# Reading the interface between a minibinder and CIN4

A phenylalanine projects from a helix of CIN4, a GTP-binding protein of Saccharomyces cerevisiae. Together with a tyrosine, a tryptophan and another phenylalanine, it forms an aromatic surface bordered by polar residues. Our 90-residue minibinder lays two helices across this site.

Target sequence: MGLLSIIRKQKLRDKEIRCLILGLDNSGKSTIVNKLLPKDEQNNDGIMPTVGFQIHSLMIKDVTISLWDIGGQRTLRPFWDNYFDKTQAMIWCIDVSLSMRFDETLQELKELINRDENRIGYECAVIVVLNKIDLVEDKSELHRRCLLVESELKCLFKPDIRIELVKCSGVTGEGIDNLRDRLVESCHFTQ

Starting binder: QSLFQLLIILFDLFQASGPTKDSFFRHSKLLEKLYKDFKDDEDVTDKDKKNSKKFLKVMRKYHKKYEKNPDEDILDEYLDEMQDLINELQ

Predicted starting complex, target first:
Amino acid sequence: MGLLSIIRKQKLRDKEIRCLILGLDNSGKSTIVNKLLPKDEQNNDGIMPTVGFQIHSLMIKDVTISLWDIGGQRTLRPFWDNYFDKTQAMIWCIDVSLSMRFDETLQELKELINRDENRIGYECAVIVVLNKIDLVEDKSELHRRCLLVESELKCLFKPDIRIELVKCSGVTGEGIDNLRDRLVESCHFTQ
Amino acid sequence: QSLFQLLIILFDLFQASGPTKDSFFRHSKLLEKLYKDFKDDEDVTDKDKKNSKKFLKVMRKYHKKYEKNPDEDILDEYLDEMQDLINELQ
Repeated sequence: MGLLSIIRKQKLRDKEIRCLILGLDNSGKSTIVNKLLPKDEQNNDGIMPTVGFQIHSLMIKDVTISLWDIGGQRTLRPFWDNYFDKTQAMIWCIDVSLSMRFDETLQELKELINRDENRIGYECAVIVVLNKIDLVEDKSELHRRCLLVESELKCLFKPDIRIELVKCSGVTGEGIDNLRDRLVESCHFTQ
Repeated sequence: QSLFQLLIILFDLFQASGPTKDSFFRHSKLLEKLYKDFKDDEDVTDKDKKNSKKFLKVMRKYHKKYEKNPDEDILDEYLDEMQDLINELQ
């Protein structure tokens, strides 16, 4: 897919709402993005990690969403905040199967919030996807991890900021319809 | 990810974001910052550094031109010349 294809998609954007999907490398962003696509556009044979960035056009309940999937590699993280100026929603993806990375992902989100001059949560809605719930077989442990992350997220944001948490599996499709609903609600709210 | 490839990514994001006068100057700052931060990384080869310098040279040329005369035609010329350089070096 070449640059002209990207430019062509941007030309159709007059009614499109920009959303970013971010998170650490290997957080499962690409599998979540794939499940958000129309069923006939989904790749069921393996999802490749995003190198650099990808822009996807999603149609959800007559809302057109331009979903910007910017790579989560450490070298790209300092540049994430440059794209929030026209962004109406941000999805932050967390792999709940890797609890050893919770401190890292929360620290990166904290740094992003600090760099963004307080647009995240005010002019840009916040959705946190707790991904890969299917890989935590012990449901009590899954619940504990989700509560821990939720508690830490409440400390990162000012009390007046609403954060939508969605438990998902990009593999099984669990939680994806809820995520679609939160995306449409968030983009509609910020108009 | 080589330094040159990262510069290409930032250029492609600049194009996708809808280039304007203000976004061009921010774009040029981002390219300089990326180069400054990573040019001495141990994973950067001599070829990668050489290509990255050529990339920066084109950007700086058009930064000067656009600063003197902020005409959209100059921005289009920048996009075209940078794309030509990228195609040549890949």

All structures and outcomes here come from computational predictions assessed at the interface, and none is measured. Each mutant is built on, and compared with, the best design so far, which we call the incumbent.

## Helix 1 and the aromatic surface

We begin with Ser17Val in binder helix 1, where the serine only grazes target Arg18 and Trp68. In terms of binding, the change presumably leaves the binder on par with the incumbent, and the starting design stays. The mutant cannot be placed reliably on the target, so contacts offer no explanation.

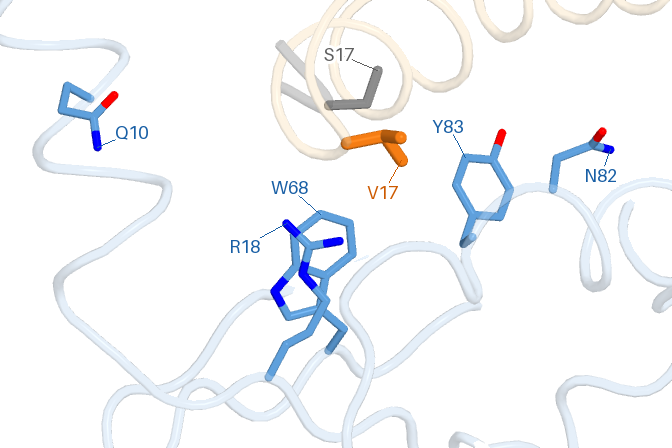
Ser17Val with target Gln10, Arg18, Trp68, Asn82 and Tyr83, showing the old side chain in gray, the new one in orange and target residues in blue. Dashes in these pictures mark polar contacts in a single prediction; the description keeps to bonds found in a majority of the models.

Leu13Tyr/Ala16Gln/Leu30His alters both interface helices. Binder Leu13 rests against target Phe53, Trp68 and Tyr83, Ala16 against target Trp68, and Leu30 against target Phe79 and Asn82. The combination is predicted to be unfavorable for binding and is dropped. Its pose is uncertain. Larger, more polar side chains may fit the aromatic surface poorly, but we cannot blame any one of them.

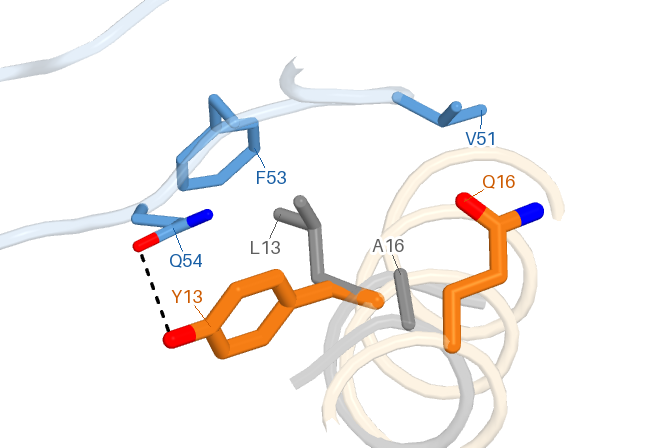
Leu13Tyr/Ala16Gln with target Val51, Phe53 and Gln54, the old binder superimposed on the new pose.

In Gln15Ile/Ala16Leu/Phe38Met, the outgoing glutamine brushes target Leu3, the alanine meets target Trp68, and the phenylalanine lies against target Thr75. Our calculations indicate that the set is neutral toward complex formation, so the incumbent remains. The binder shifts: its Ile15 reaches target Leu4 and Ile7, while its Leu16 contacts target Leu3, Ile7, Phe53, Ile55 and Trp68. Meanwhile, binder Ile9, Leu10 and Leu13 let go of target Gly52, Phe79 and Phe53, respectively. Gains and losses plausibly cancel.

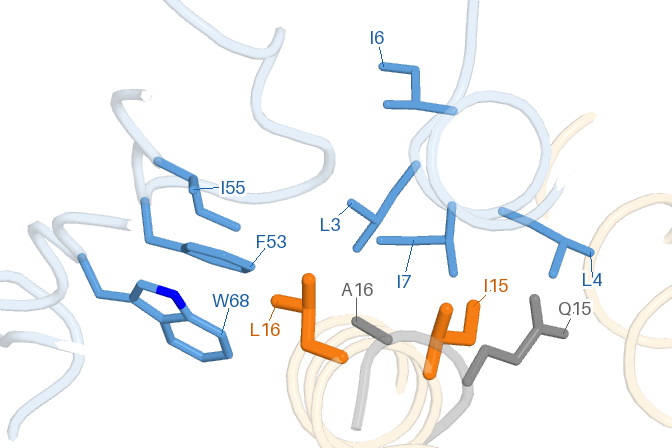
Gln15Ile/Ala16Leu with target Leu3, Leu4, Ile6, Ile7, Phe53, Ile55 and Trp68.

## Across both interface helices

Consider Leu6Tyr/Asp12Arg/Leu30Ser. Binder Leu6 scarcely reaches target Thr75 and Leu76, Asp12 lies on target Phe53, and Leu30 sits against target Phe79 and Asn82. This mutant is predicted to bind far better than the incumbent, and all three changes are carried forward.

Binder Tyr6 now settles against target Thr75 and Leu76, and Arg12 keeps the contact with target Phe53. Binder Ser30 still touches target Phe79 and adds a hydrogen bond to target Asn82, while binder Lys33 also comes to rest on that phenylalanine. The tyrosine probably fills space that leucine leaves open, and a small hydroxyl group may suit the neighboring amide, but this mutant cannot apportion the credit.

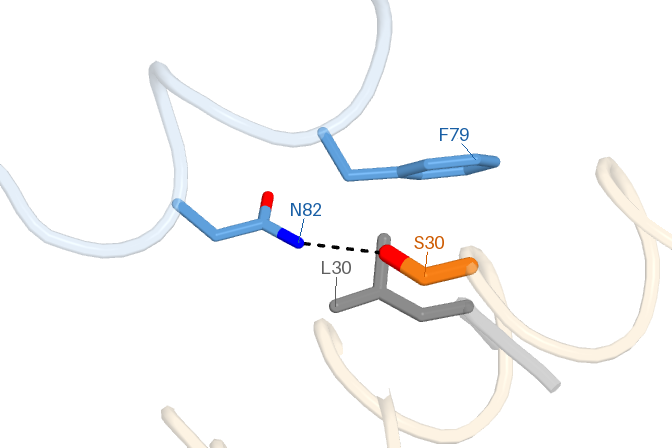
Leu30Ser with target Phe79 and Asn82.

Ala16His puts a ring in place of the methyl group that touches target Trp68. The change is computed to be unfavorable for binding, so alanine stays. The histidine contacts target Phe53 and Ile55 as well as Trp68, which shows that more contact need not mean a better design. Partly burying a polar ring among hydrophobic side chains may cost more than the packing returns.

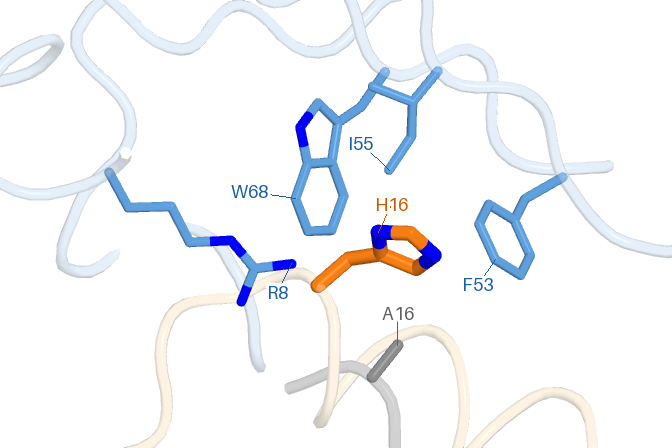
Ala16His with target Arg8, Phe53, Ile55 and Trp68.

Gln1Leu/Ser17Tyr/Leu34Tyr replaces a glutamine on target Val51, a serine skimming target Arg18, Trp68, Tyr83 and Lys86, and a leucine on target Phe79. Our calculations indicate that this strongly disfavors complex formation, and the mutant is set aside. Binder Leu1 keeps the glutamine's partner, while Tyr17 presses against the serine's neighbors and hydrogen-bonds to target Asp85. Binder Tyr34 adds a hydrogen bond to target Thr75, but binder Tyr6 loses its packing there. Competition for that threonine is one possible cause, and crowding around binder position 17 is another.

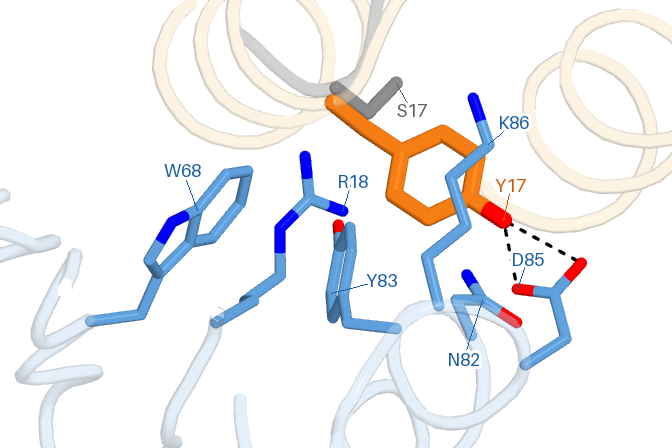
Ser17Tyr with target Arg18, Trp68, Asn82, Tyr83, Asp85 and Lys86.

Arg12Gln removes the charge from a side chain lying on target Phe53. As a binder, the mutant is presumably the incumbent's equal, and arginine is retained. Glutamine covers the same ring, suggesting that this contact does not depend on a positive charge.

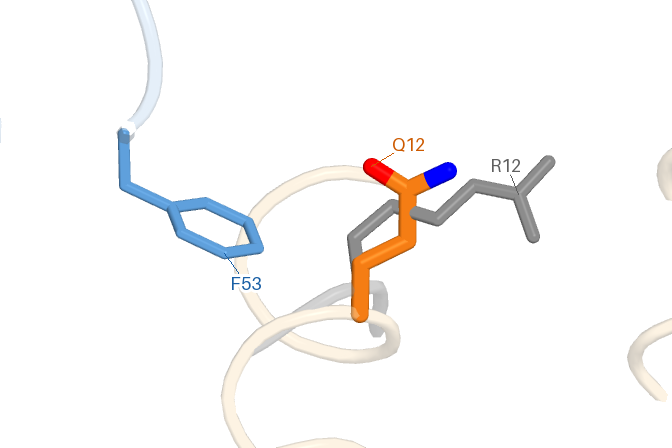
Arg12Gln with target Phe53.

## Helix 2 and the polar border

Asp22Lys reverses a charge in binder helix 2, where the aspartate has no consistent target partner. The change is predicted to be slightly favorable for binding, and this mutant becomes the incumbent. The lysine just reaches target Glu117, so a weak electrostatic attraction may explain the gain. Elsewhere, binder Arg26 now lies near the like charge of target Arg119.

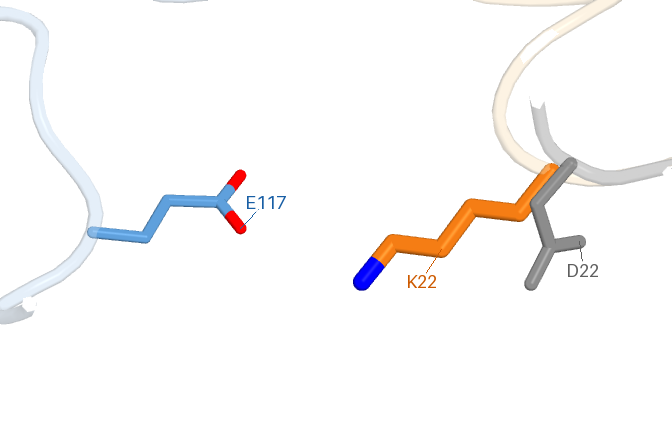
Asp22Lys with target Glu117.

Now take Arg26Lys/Ser30Asn/Phe38Leu. Binder Arg26 forms a salt bridge with target Asp85 and leans on target Asn82, hydrogen-bonding to its backbone. Binder Ser30 engages target Phe79 and Asn82, and binder Phe38 meets target Thr75. The calculations indicate that complex formation is strongly disfavored, so nothing is carried forward. In the mutant, Lys26 lacks both the salt bridge and the hydrogen bond, Asn30 lacks serine's hydrogen bond, and Leu38 hardly reaches the threonine. Binder Lys33 also leaves target Phe79. Loss of the polar network is a likely cause, although no change is isolated.

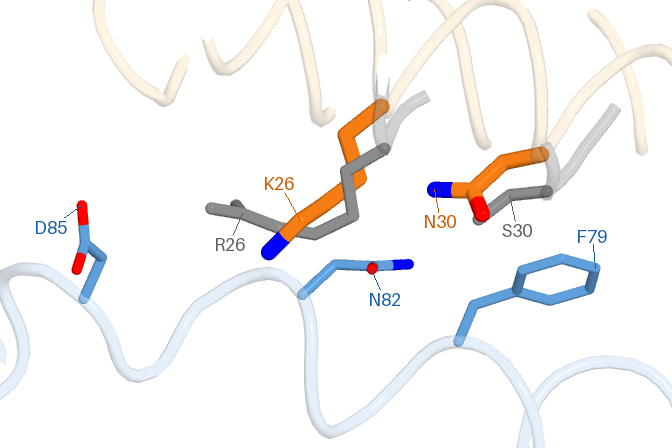
Arg26Lys/Ser30Asn with target Phe79, Asn82 and Asp85.

Ser30Arg changes only the serine beside target Phe79 and Asn82. It presumably makes the binder far inferior to the incumbent, and serine stays. The arginine touches both residues, keeps a hydrogen bond to the asparagine and even gains a salt bridge with target Asp81. However, binder Lys33 again loses target Phe79. We can infer that this position has little room, and that a long side chain may disturb its neighbors.

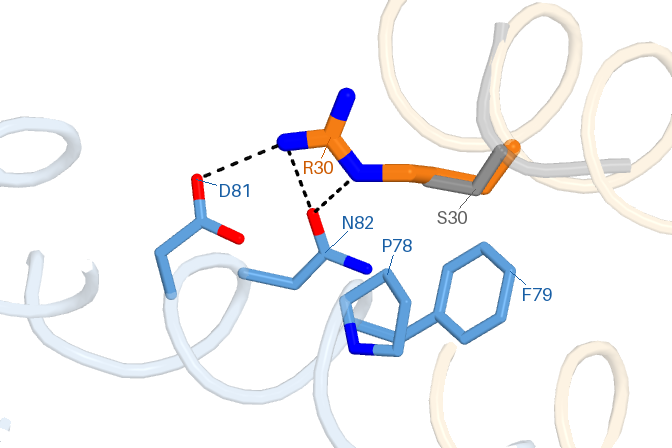
Ser30Arg with target Pro78, Phe79, Asp81 and Asn82.

Phe38Lys exchanges the ring lying against target Thr75 for a flexible, charged chain. The change is modelled as favorable for binding and joins the incumbent. Lysine contacts the same threonine, so the contacts alone do not explain the gain. Perhaps a bulky aromatic ring is poorly suited to this polar edge.

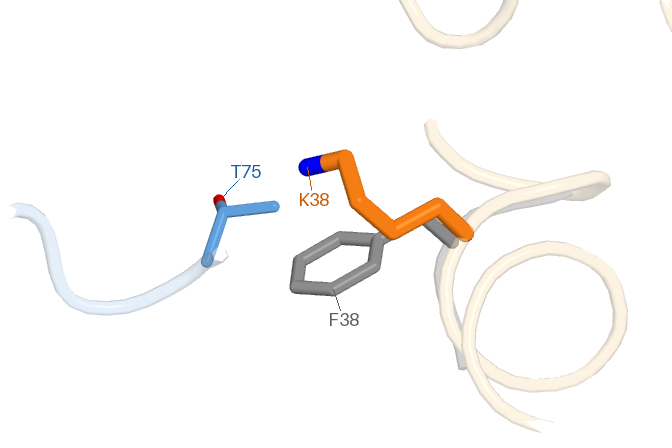
Phe38Lys with target Thr75.

## The target's strands and the binder's periphery

In Arg12Glu/Lys38Leu/Tyr62Phe, the original arginine lies on target Phe53 and the lysine on target Thr75, while the tyrosine in binder helix 3 has no regular target contact. Our calculations find the combination neutral toward complex formation, and the incumbent holds. Binder Glu12 keeps the ring contact, Leu38 only brushes the threonine, and Phe62 remains unengaged. Unless opposing effects cancel, neither positive charge seems essential.

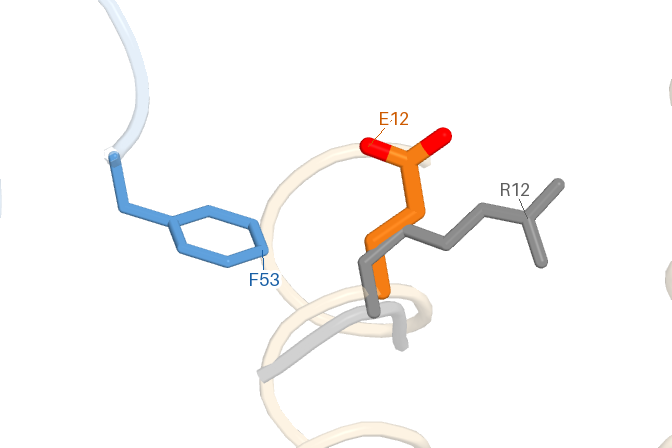
Arg12Glu with target Phe53.

Gln1Pro/Ser28Thr/Asp71Ser changes the terminal residue on target Val51, along with a helix 2 residue and a loop residue that lack lasting target contacts. Predicted binding is on par with the incumbent, which is kept. Proline still meets the valine and the other two positions gain no partner, which probably explains their tolerance.

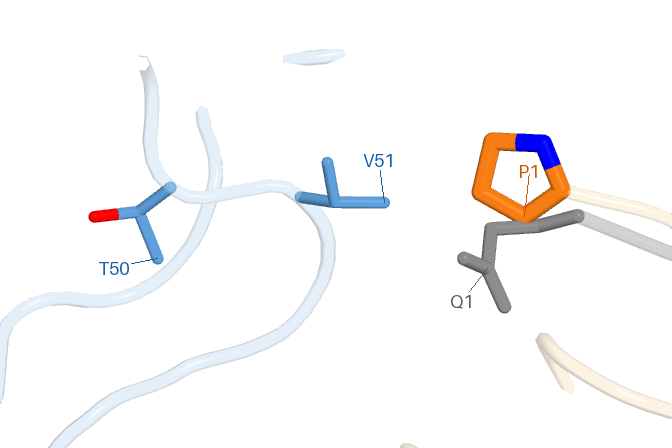
Gln1Pro with target Thr50 and Val51.

Ala16His/Ser28Val/Ser30Asn replaces the alanine on target Trp68, a serine with no target partner, and the serine on target Phe79 and Asn82. The set is predicted to be highly unfavorable for binding and is discarded. Binder His16 again spreads over target Phe53, Ile55 and Trp68, Val28 finds no partner, and Asn30 preserves serine's contacts, this time including the hydrogen bond. Histidine is already a liability on its own, and asparagine's extra bulk may add to the cost.

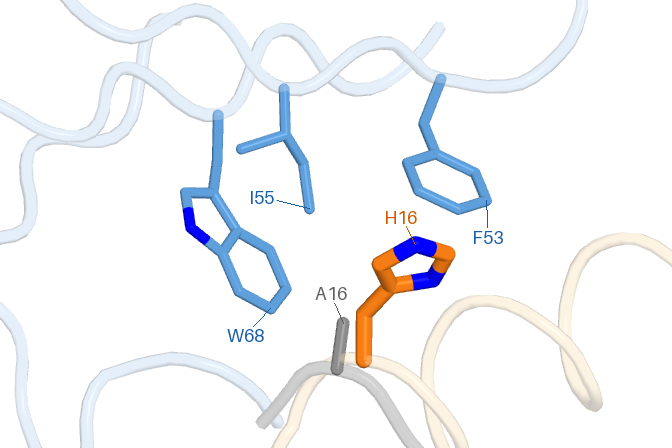
Ala16His with target Phe53, Ile55 and Trp68.

## The interface as a whole

The best design carries Leu6Tyr/Asp12Arg/Asp22Lys/Leu30Ser/Phe38Lys. It is predicted to bind far better than the starting design, and its interface is modelled with confidence.

Final binder: QSLFQYLIILFRLFQASGPTKKSFFRHSKSLEKLYKDKKDDEDVTDKDKKNSKKFLKVMRKYHKKYEKNPDEDILDEYLDEMQDLINELQ

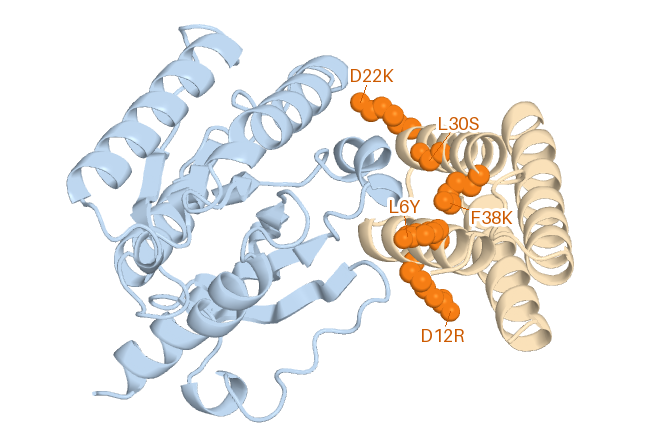
The final complex, with the target in pale blue, the binder in pale orange and side chains that differ from the start as orange spheres.

The predictions favor a hydrophobic center: binder Leu13 against target Phe53, Trp68, Ile70 and Tyr83, binder Ile9 over target Gly52, and binder Leu10, Leu34 and Lys33 around target Phe79. Alanine suits binder position 16, facing target Trp68. Tyrosine at binder position 6 covers target Thr75 and Leu76, although its contribution is never isolated.

Along binder helix 2, they favor a small hydrogen-bonding serine at position 30 for target Asn82, and retaining arginine at 26 for target Asp85. Lysine is preferred to phenylalanine at 38, and slightly to aspartate at 22. Binder positions 1 and 12 accept varied side chains.

The changes to avoid, by these predictions, are histidine at binder position 16, bulk at 30, and combinations that disturb the binder's Tyr6 packing or Arg26 polar contacts, even when they add new contacts elsewhere.